# Designing an antibody against Mycoplasma pneumoniae thioredoxin

Target, thioredoxin from Mycoplasma pneumoniae: MVTEIKSLKQLGELFASNNKVIIDFWAEWCGPCKITGPEFAKAASEVSTVAFAKVNVDEQTDIAAAYKITSLPTIVLFEKGQEKHRAIGFMPKAKIVQLVSQ

Starting antibody Fv, numbered sequentially along each chain: VH: EVKLVESGEGLVKPGGSLKLSCAASGFTFSDYDMSWVRQTPEKRLDWVAYIWGRGLGSYYADTVKGRFTISRDNARNTLYLQMSSLKSEDTAMYYCTRRVFENNSWIMDVWGTGTTVTVSS VL: DIVMTQSQKFMSTSVGDRVSVTCKASQNVDNKLAWYQQKSGQSPKVVIYSASTRYSGVPDRFTGSGSGTDFTLTISNVQSEDLAEYFCHQLSGEQETFGGGTKLEIK

All structures and binding outcomes described here are computed predictions, not measurements.

## Round 1

The first mutation puts proline in place of VH Leu56, in CDR-H2. The leucine rests against target Tyr67 and hydrogen-bonds to it through its backbone. Is the predicted effect beneficial, detrimental or neutral?

Result: Beneficial, and this becomes the working design. Pro56 gives up the hydrogen bond but packs against both Ala66 and Tyr67 of the target. VH Phe101 gains contact with target Ala16, while VH Arg54 lets go of target Phe15 and Asn19. The compact, rigid ring may settle the loop against the target's helix.

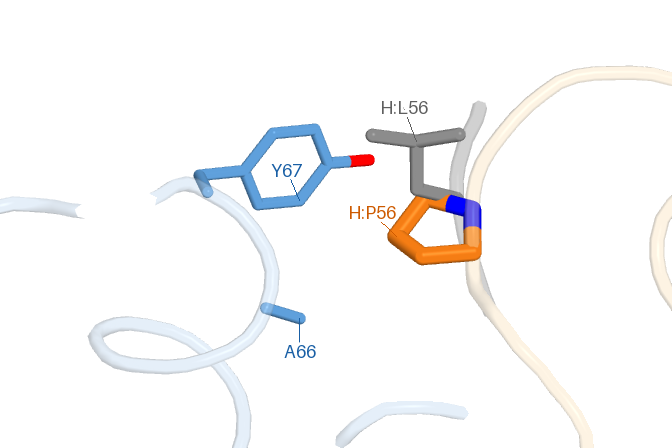
Proline (orange) in place of VH Leu56 (gray), with target Ala66 and Tyr67 (blue). Only one of the repeated predictions is pictured each time, with dashes for its possible hydrogen bonds; the discussion ignores those that don't recur across predictions.

## Round 2

Leucine returns in place of VH Pro56, which contacts target Ala66 and Tyr67. Alanine also goes in place of VL Gly93, a CDR-L3 residue whose backbone hydrogen-bonds to target Lys9. In the model, does this pair tighten or loosen the complex?

Result: It loosens the modelled complex, and both mutations are dropped. The VH contacts revert to their starting pattern, and Ala93 only grazes Lys9. Undoing round 1 could explain the decline, so the cost of the alanine is unknown.

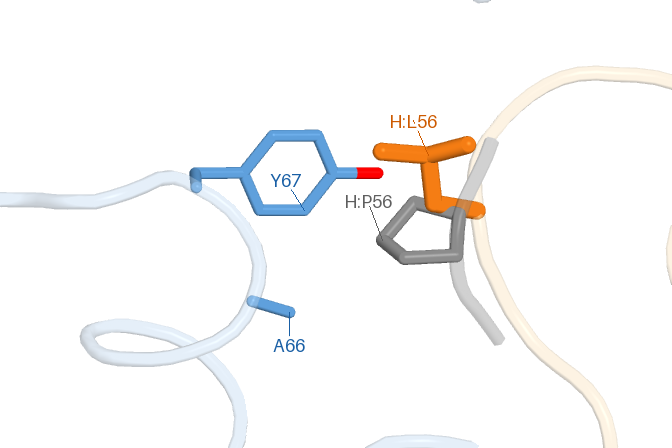
Leucine in place of VH Pro56, with target Ala66 and Tyr67.

## Round 3

Tyrosine goes in place of VH Gly57, a CDR-H2 residue that just brushes target Leu8. Is this variant predicted to bind more tightly than the working design?

Result: No, much less tightly, and the model finds no reliable placement for the antibody. Glycine stays. There may be no room for a large ring here, or the loop may need a backbone shape that glycine adopts easily.

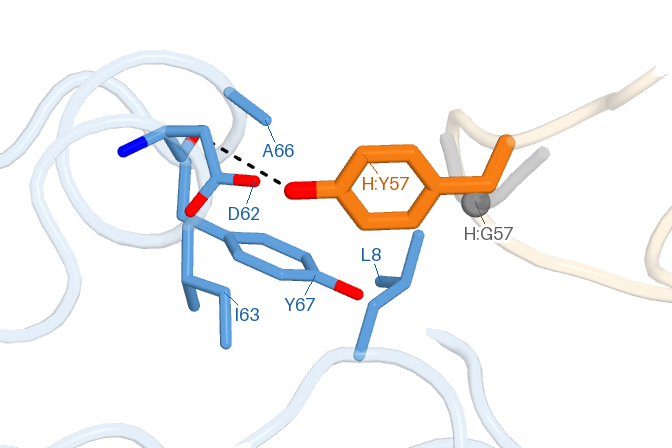
Tyrosine in place of VH Gly57, with target Leu8, Asp62, Ile63, Ala66 and Tyr67.

## Round 4

This round puts tryptophan in place of VH Pro56, which lies against target Ala66 and Tyr67, and tyrosine in place of VH Gly57, at the edge of target Leu8. Would adopting this variant improve predicted binding?

Result: No, it is a large setback, and neither mutation is kept. The binding geometry is again uncertain. Tyr57 has this effect alone, so we learn only that tryptophan does not rescue it.

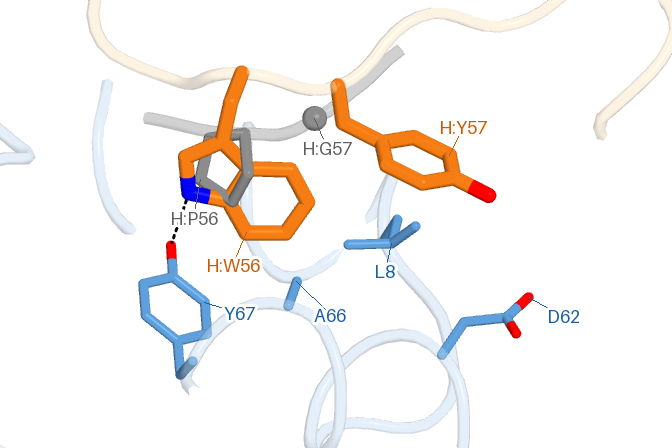
Tryptophan in place of VH Pro56 and tyrosine in place of VH Gly57, with target Leu8, Asp62, Ala66 and Tyr67.

## Round 5

Glutamine goes in place of VH Pro56, the residue against target Ala66 and Tyr67. Which label fits the prediction: beneficial, detrimental or neutral?

Result: Detrimental, so proline stays. Gln56 hardly reaches Tyr67 and loses Ala66. VH Arg54 regains target Phe15 and Asn19, and VH Phe101 leaves target Ala16. A flexible, polar side chain is probably a poor match for this largely nonpolar patch.

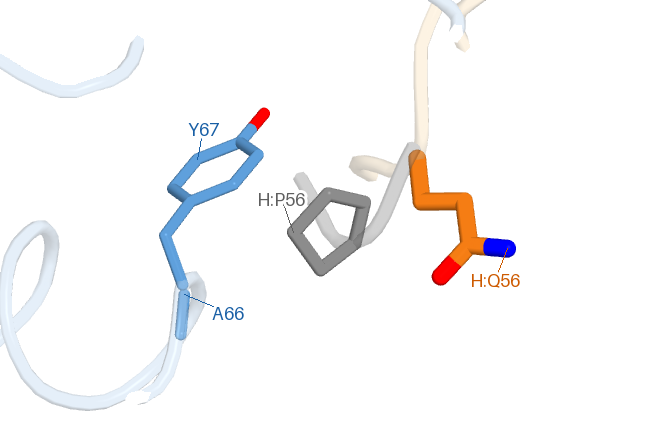
Glutamine in place of VH Pro56, with target Ala66 and Tyr67.

## Round 6

Histidine goes in place of VH Ser58, in CDR-H2, which has only marginal contact with target Leu8. Does the modelled complex tighten or loosen?

Result: Neither; it is about the same, and serine is retained. His58 is just as peripheral to Leu8, which suggests that this side chain has little role at the interface.

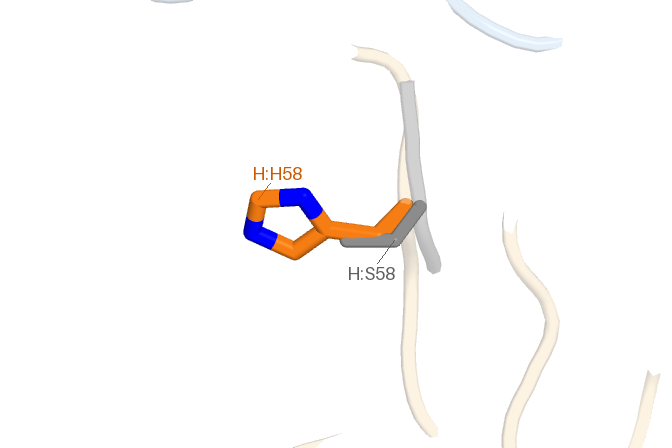
Histidine in place of VH Ser58, with no target residue near enough to show.

## Round 7

Leucine goes in place of VH Phe101, a CDR-H3 residue lying across target Glu13, Ala16 and Ser17. Does the model expect tighter binding than with the working design?

Result: No, weaker binding, so phenylalanine stays. Leu101 loses Ala16 and only skims Glu13 and Ser17. VH Pro56 also loses target Ala66, while VH Arg54 returns to target Phe15 and Asn19. A broad, flat ring probably covers this helix surface better than leucine can.

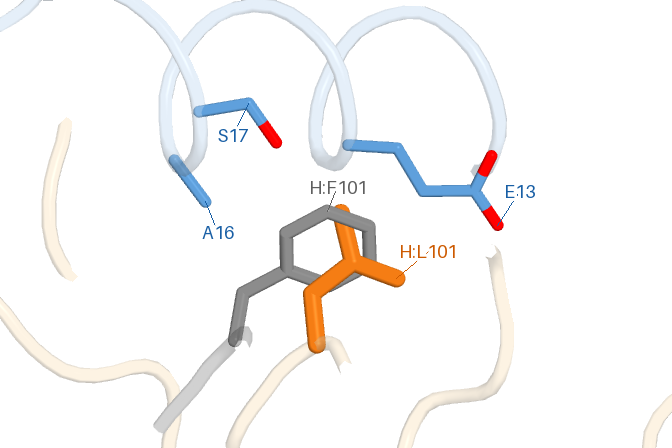
Leucine in place of VH Phe101, with target Glu13, Ala16 and Ser17.

## Round 8

Aspartate goes in place of VL Ser92, a CDR-L3 residue in faint contact with target Lys9. Would switching to this variant be a predicted improvement?

Result: No, it is a lateral change and is not adopted. Aspartate can pair with lysine, but Asp92 stays on the fringe of Lys9 and forms no salt bridge. It is presumably not positioned to use its charge.

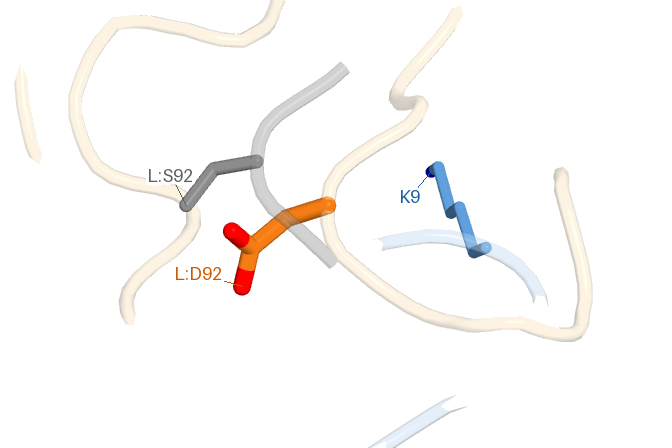
Aspartate in place of VL Ser92, with target Lys9.

## Round 9

Leucine goes in place of the same VL Ser92, on the fringe of target Lys9. Is the computed effect beneficial, detrimental or neutral?

Result: Beneficial, and VL Leu92 joins VH Pro56 in the working design. The leucine scarcely meets Lys9 either, so the contacts do not explain the gain. An effect on the shape of the loop is one possibility.

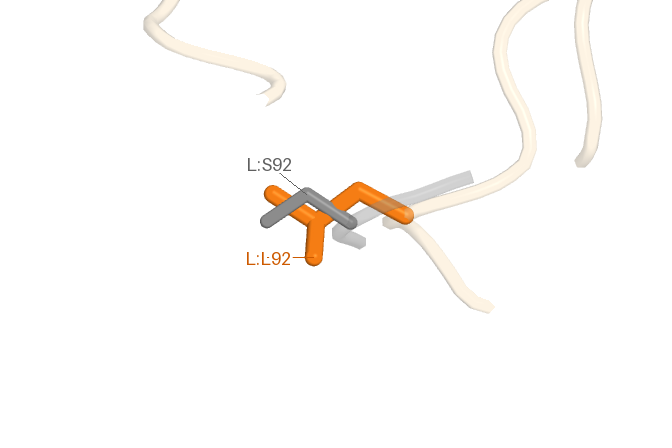
Leucine in place of VL Ser92, with no target residue near enough to show.

## Round 10

Alanine goes in place of VL Leu91, in CDR-L3, whose backbone hydrogen-bonds to target Lys9. Is the complex predicted to tighten or loosen?

Result: It loosens in the model, so leucine stays. The hydrogen bond survives, but VH Pro56 loses target Ala66 and VH Phe101 loses target Ala16, as VH Arg54 regains target Phe15 and Asn19. These distant changes suggest that the leucine side chain helps support the binding loops.

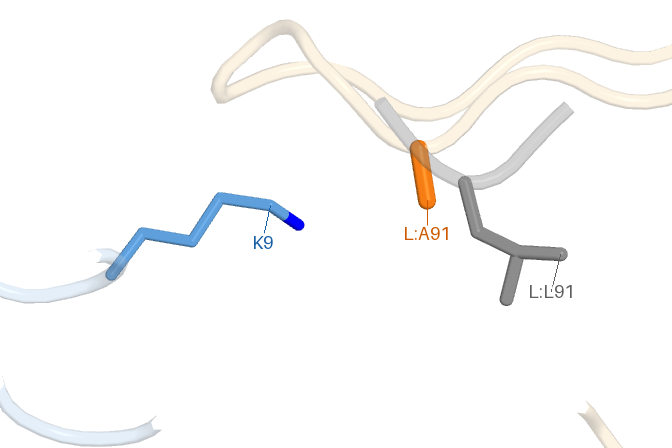
Alanine in place of VL Leu91, with target Lys9.

## Round 11

Methionine goes in place of VH Trp52, a CDR-H2 residue covering Leu8, Leu11, Gly12 and Phe15 on a target helix. Is this variant expected to bind more tightly than the working design?

Result: No, less tightly, and tryptophan stays. Met52 holds Leu11 and Phe15 but loses Leu8 and Gly12. VH Trp106 shifts from target Ala16 toward Lys9 and Gly12. Although nonpolar, the flexible, unbranched methionine may be the wrong shape to cover the Leu8 end of the patch.

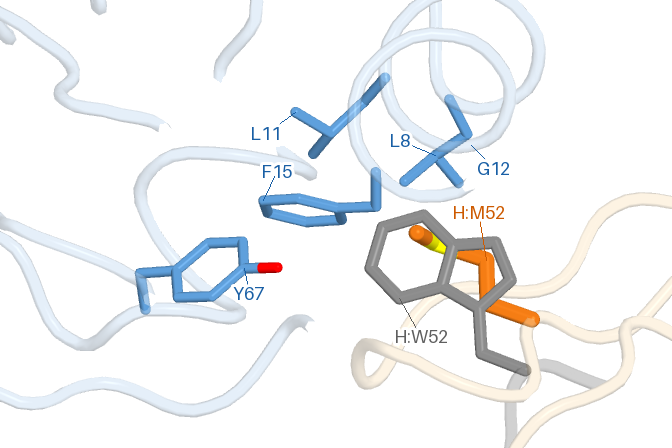
Methionine in place of VH Trp52, with target Leu8, Leu11, Gly12, Phe15 and Tyr67.

## Round 12

Phenylalanine goes in place of VH Pro56, which packs against target Ala66 and Tyr67. According to the model, would this variant improve on the working design?

Result: No, it is a setback, and proline remains. Phe56 makes no lasting contact with the target. VH Phe101 leaves target Ala16, and VH Arg54 returns to target Phe15 and Asn19. Being nonpolar appears insufficient here, and the aromatic ring may be too bulky to fit.

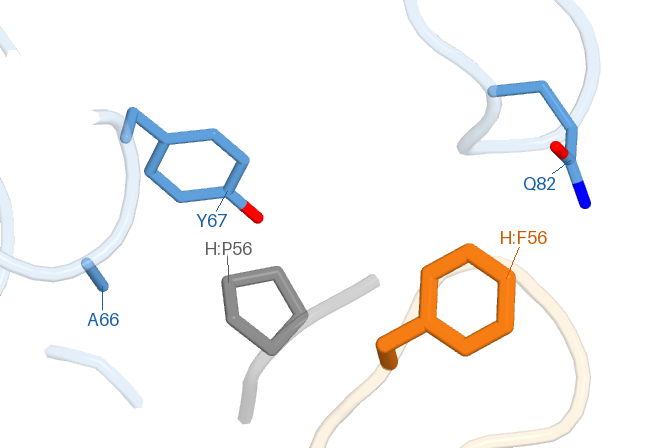
Phenylalanine in place of VH Pro56, with target Ala66, Tyr67 and Gln82.

## Round 13

Phenylalanine goes in place of VH Trp52, which covers target Leu8, Leu11, Gly12 and Phe15. Alanine also goes in place of VL Leu91, whose backbone bonds to target Lys9. Is the pair predicted to be beneficial, detrimental or neutral?

Result: Detrimental, and both are dropped. Phe52 loses only Phe15, and Ala91 keeps the hydrogen bond. VH Arg54 gains contact with target Gly81, and VH Trp106 with target Gly12. Since Ala91 is unfavorable alone, the decline cannot be pinned on phenylalanine.

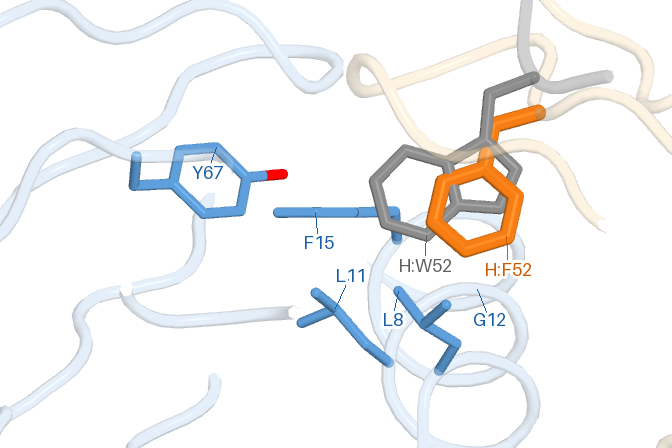
Phenylalanine in place of VH Trp52, with target Leu8, Leu11, Gly12, Phe15 and Tyr67.

## Round 14

Valine goes in place of VL Glu94, a CDR-L3 residue lying against target Lys9. Does this tighten or loosen the computed complex?

Result: The prediction is much looser, with no trustworthy binding arrangement, so glutamate stays. Valine removes a negative charge beside the lysine, and its branched side chain may also disturb the loop. Either could account for the loss.

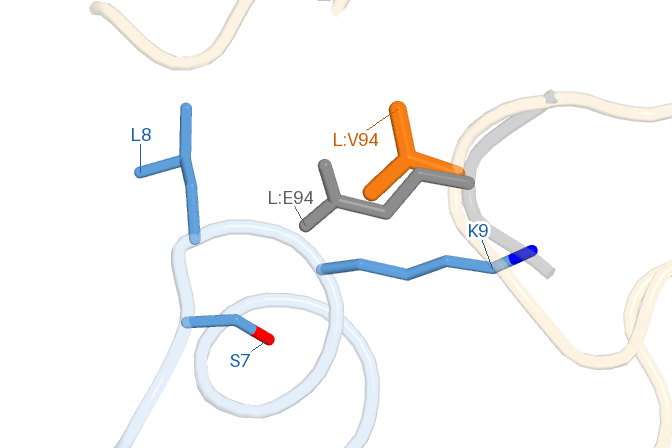
Valine in place of VL Glu94, overlaid on the working design's pose, with target Ser7, Leu8 and Lys9.

## Round 15

Leucine goes in place of VH Arg54, in CDR-H2, which in the working design rests against target Gln82. Is the variant predicted to bind more tightly?

Result: No, about as tightly, and arginine is retained. Leu54 makes the same contact with Gln82, and VH Trp52 picks up target Tyr67. The positive charge seems dispensable in this arrangement.

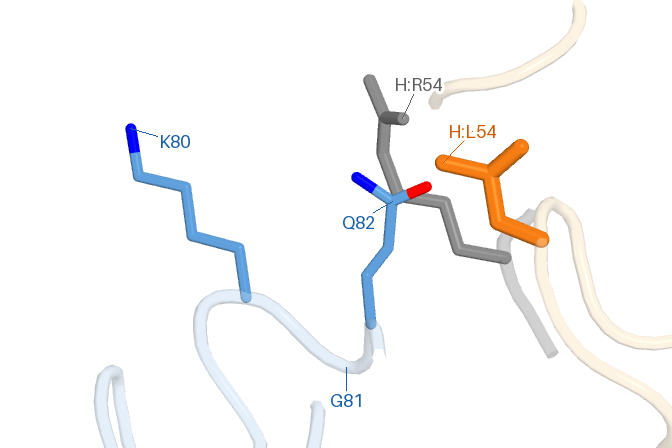
Leucine in place of VH Arg54, with target Lys80, Gly81 and Gln82.

## Round 16

Leucine is tried again in place of VH Phe101, now with VL Leu92 present. Here the phenylalanine contacts target Glu13 and Ala16. Would adopting this variant improve modelled binding?

Result: No, it is a setback, and phenylalanine stays. Leu101 keeps Ala16 but loses Glu13. Both backgrounds thus suggest that leucine covers too little of this helix.

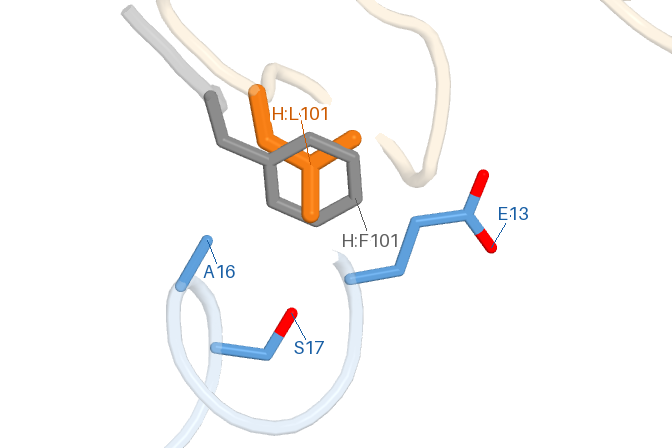
Leucine in place of VH Phe101, with target Glu13, Ala16 and Ser17.

## Round 17

Lysine goes in place of VH Pro56, which contacts target Ala66 and Tyr67, and proline in place of VL Leu92, which just brushes target Lys9. Is the predicted effect beneficial, detrimental or neutral?

Result: Strongly detrimental, and neither is kept. The model cannot place the antibody with confidence. Lysine brings a charge to a nonpolar patch, and proline could distort the loop that holds Lys9, but their effects cannot be separated.

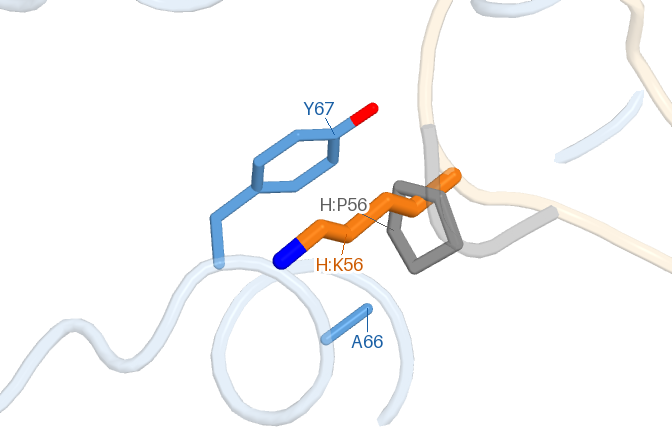
Lysine in place of VH Pro56, with target Ala66 and Tyr67.

## Round 18

Leucine goes in place of VH Trp52, which covers target Leu8, Leu11, Gly12 and Phe15, and isoleucine in place of VH Pro56, which contacts target Ala66 and Tyr67. In the model, does the complex tighten or loosen?

Result: The modelled complex tightens greatly, and both mutations enter the working design. Leu52 keeps Leu8 and Gly12. Ile56 packs against Tyr67 and restores the backbone hydrogen bond to it. VH Tyr50 now lies against target Leu8 and Lys9 and hydrogen-bonds to the Lys9 backbone, while VH Phe101 and Trp106 leave target Ala16.

The smaller residue at VH 52 may let the helix approach Tyr50, while isoleucine may offer some of proline's stiffness without sacrificing the hydrogen bond. Neither is tested alone, so the credit belongs to the pair.

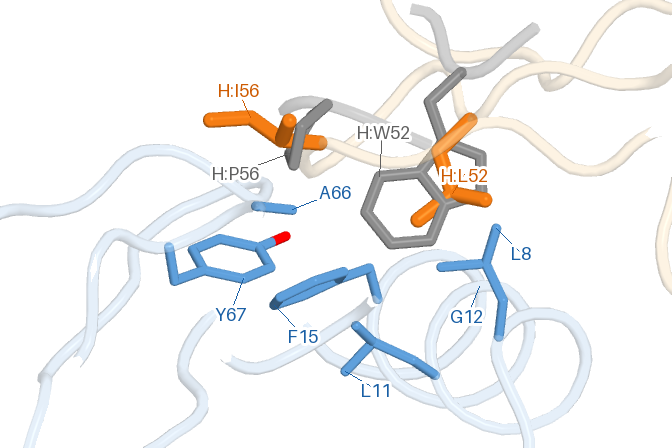
Leucine in place of VH Trp52 and isoleucine in place of VH Pro56, with target Leu8, Leu11, Gly12, Phe15, Ala66 and Tyr67.

## The final design

The best design overall comes from round 18 and differs from the start by VH Leu52, VH Ile56 and VL Leu92. It is predicted to bind far better than the starting antibody, and its modelled interface is confident.

Final sequence: VH: EVKLVESGEGLVKPGGSLKLSCAASGFTFSDYDMSWVRQTPEKRLDWVAYILGRGIGSYYADTVKGRFTISRDNARNTLYLQMSSLKSEDTAMYYCTRRVFENNSWIMDVWGTGTTVTVSS VL: DIVMTQSQKFMSTSVGDRVSVTCKASQNVDNKLAWYQQKSGQSPKVVIYSASTRYSGVPDRFTGSGSGTDFTLTISNVQSEDLAEYFCHQLLGEQETFGGGTKLEIK

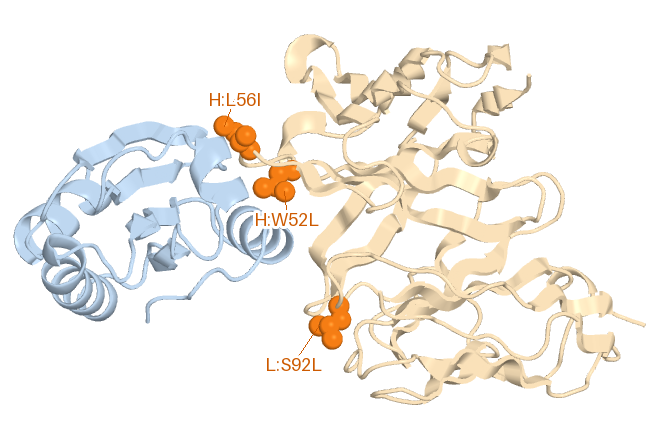
The final complex, with the target in pale blue, the antibody in pale orange and the side chains that differ from the start as orange spheres.

## What this target wants from a binder

The predictions favor a close fit along the target helix from Leu8 to Phe15. VH Tyr50 and Leu52 cover Leu8, VH Trp106 spans Lys9, Gly12 and Glu13, and VH Phe101 adds a ring against Glu13, where leucine does less well.

Around target Lys9, they favor hydrogen-bond partners and well-placed acidic side chains. The backbones of VL Leu91 and Gly93 bond to it, and VL Glu96 forms a salt bridge, although VH Arg99 leaves a like charge nearby. VL Glu94 and leucines at VL 91 and 92 are worth keeping.

Against target Tyr67, the model favors a compact, conformationally restricted, nonpolar residue at VH 56: proline, or better, isoleucine paired with VH Leu52. Next door, VH Gly55 bonds to the backbone of target Gly81. VH Arg54 bonds to target Phe15 and Asn19, but those bonds also appear in poorer variants and are no guide to predicted affinity.

The predictions argue against tyrosine at VH 57, glutamine or phenylalanine at VH 56, methionine at VH 52, alanine at VL 91 and valine at VL 94.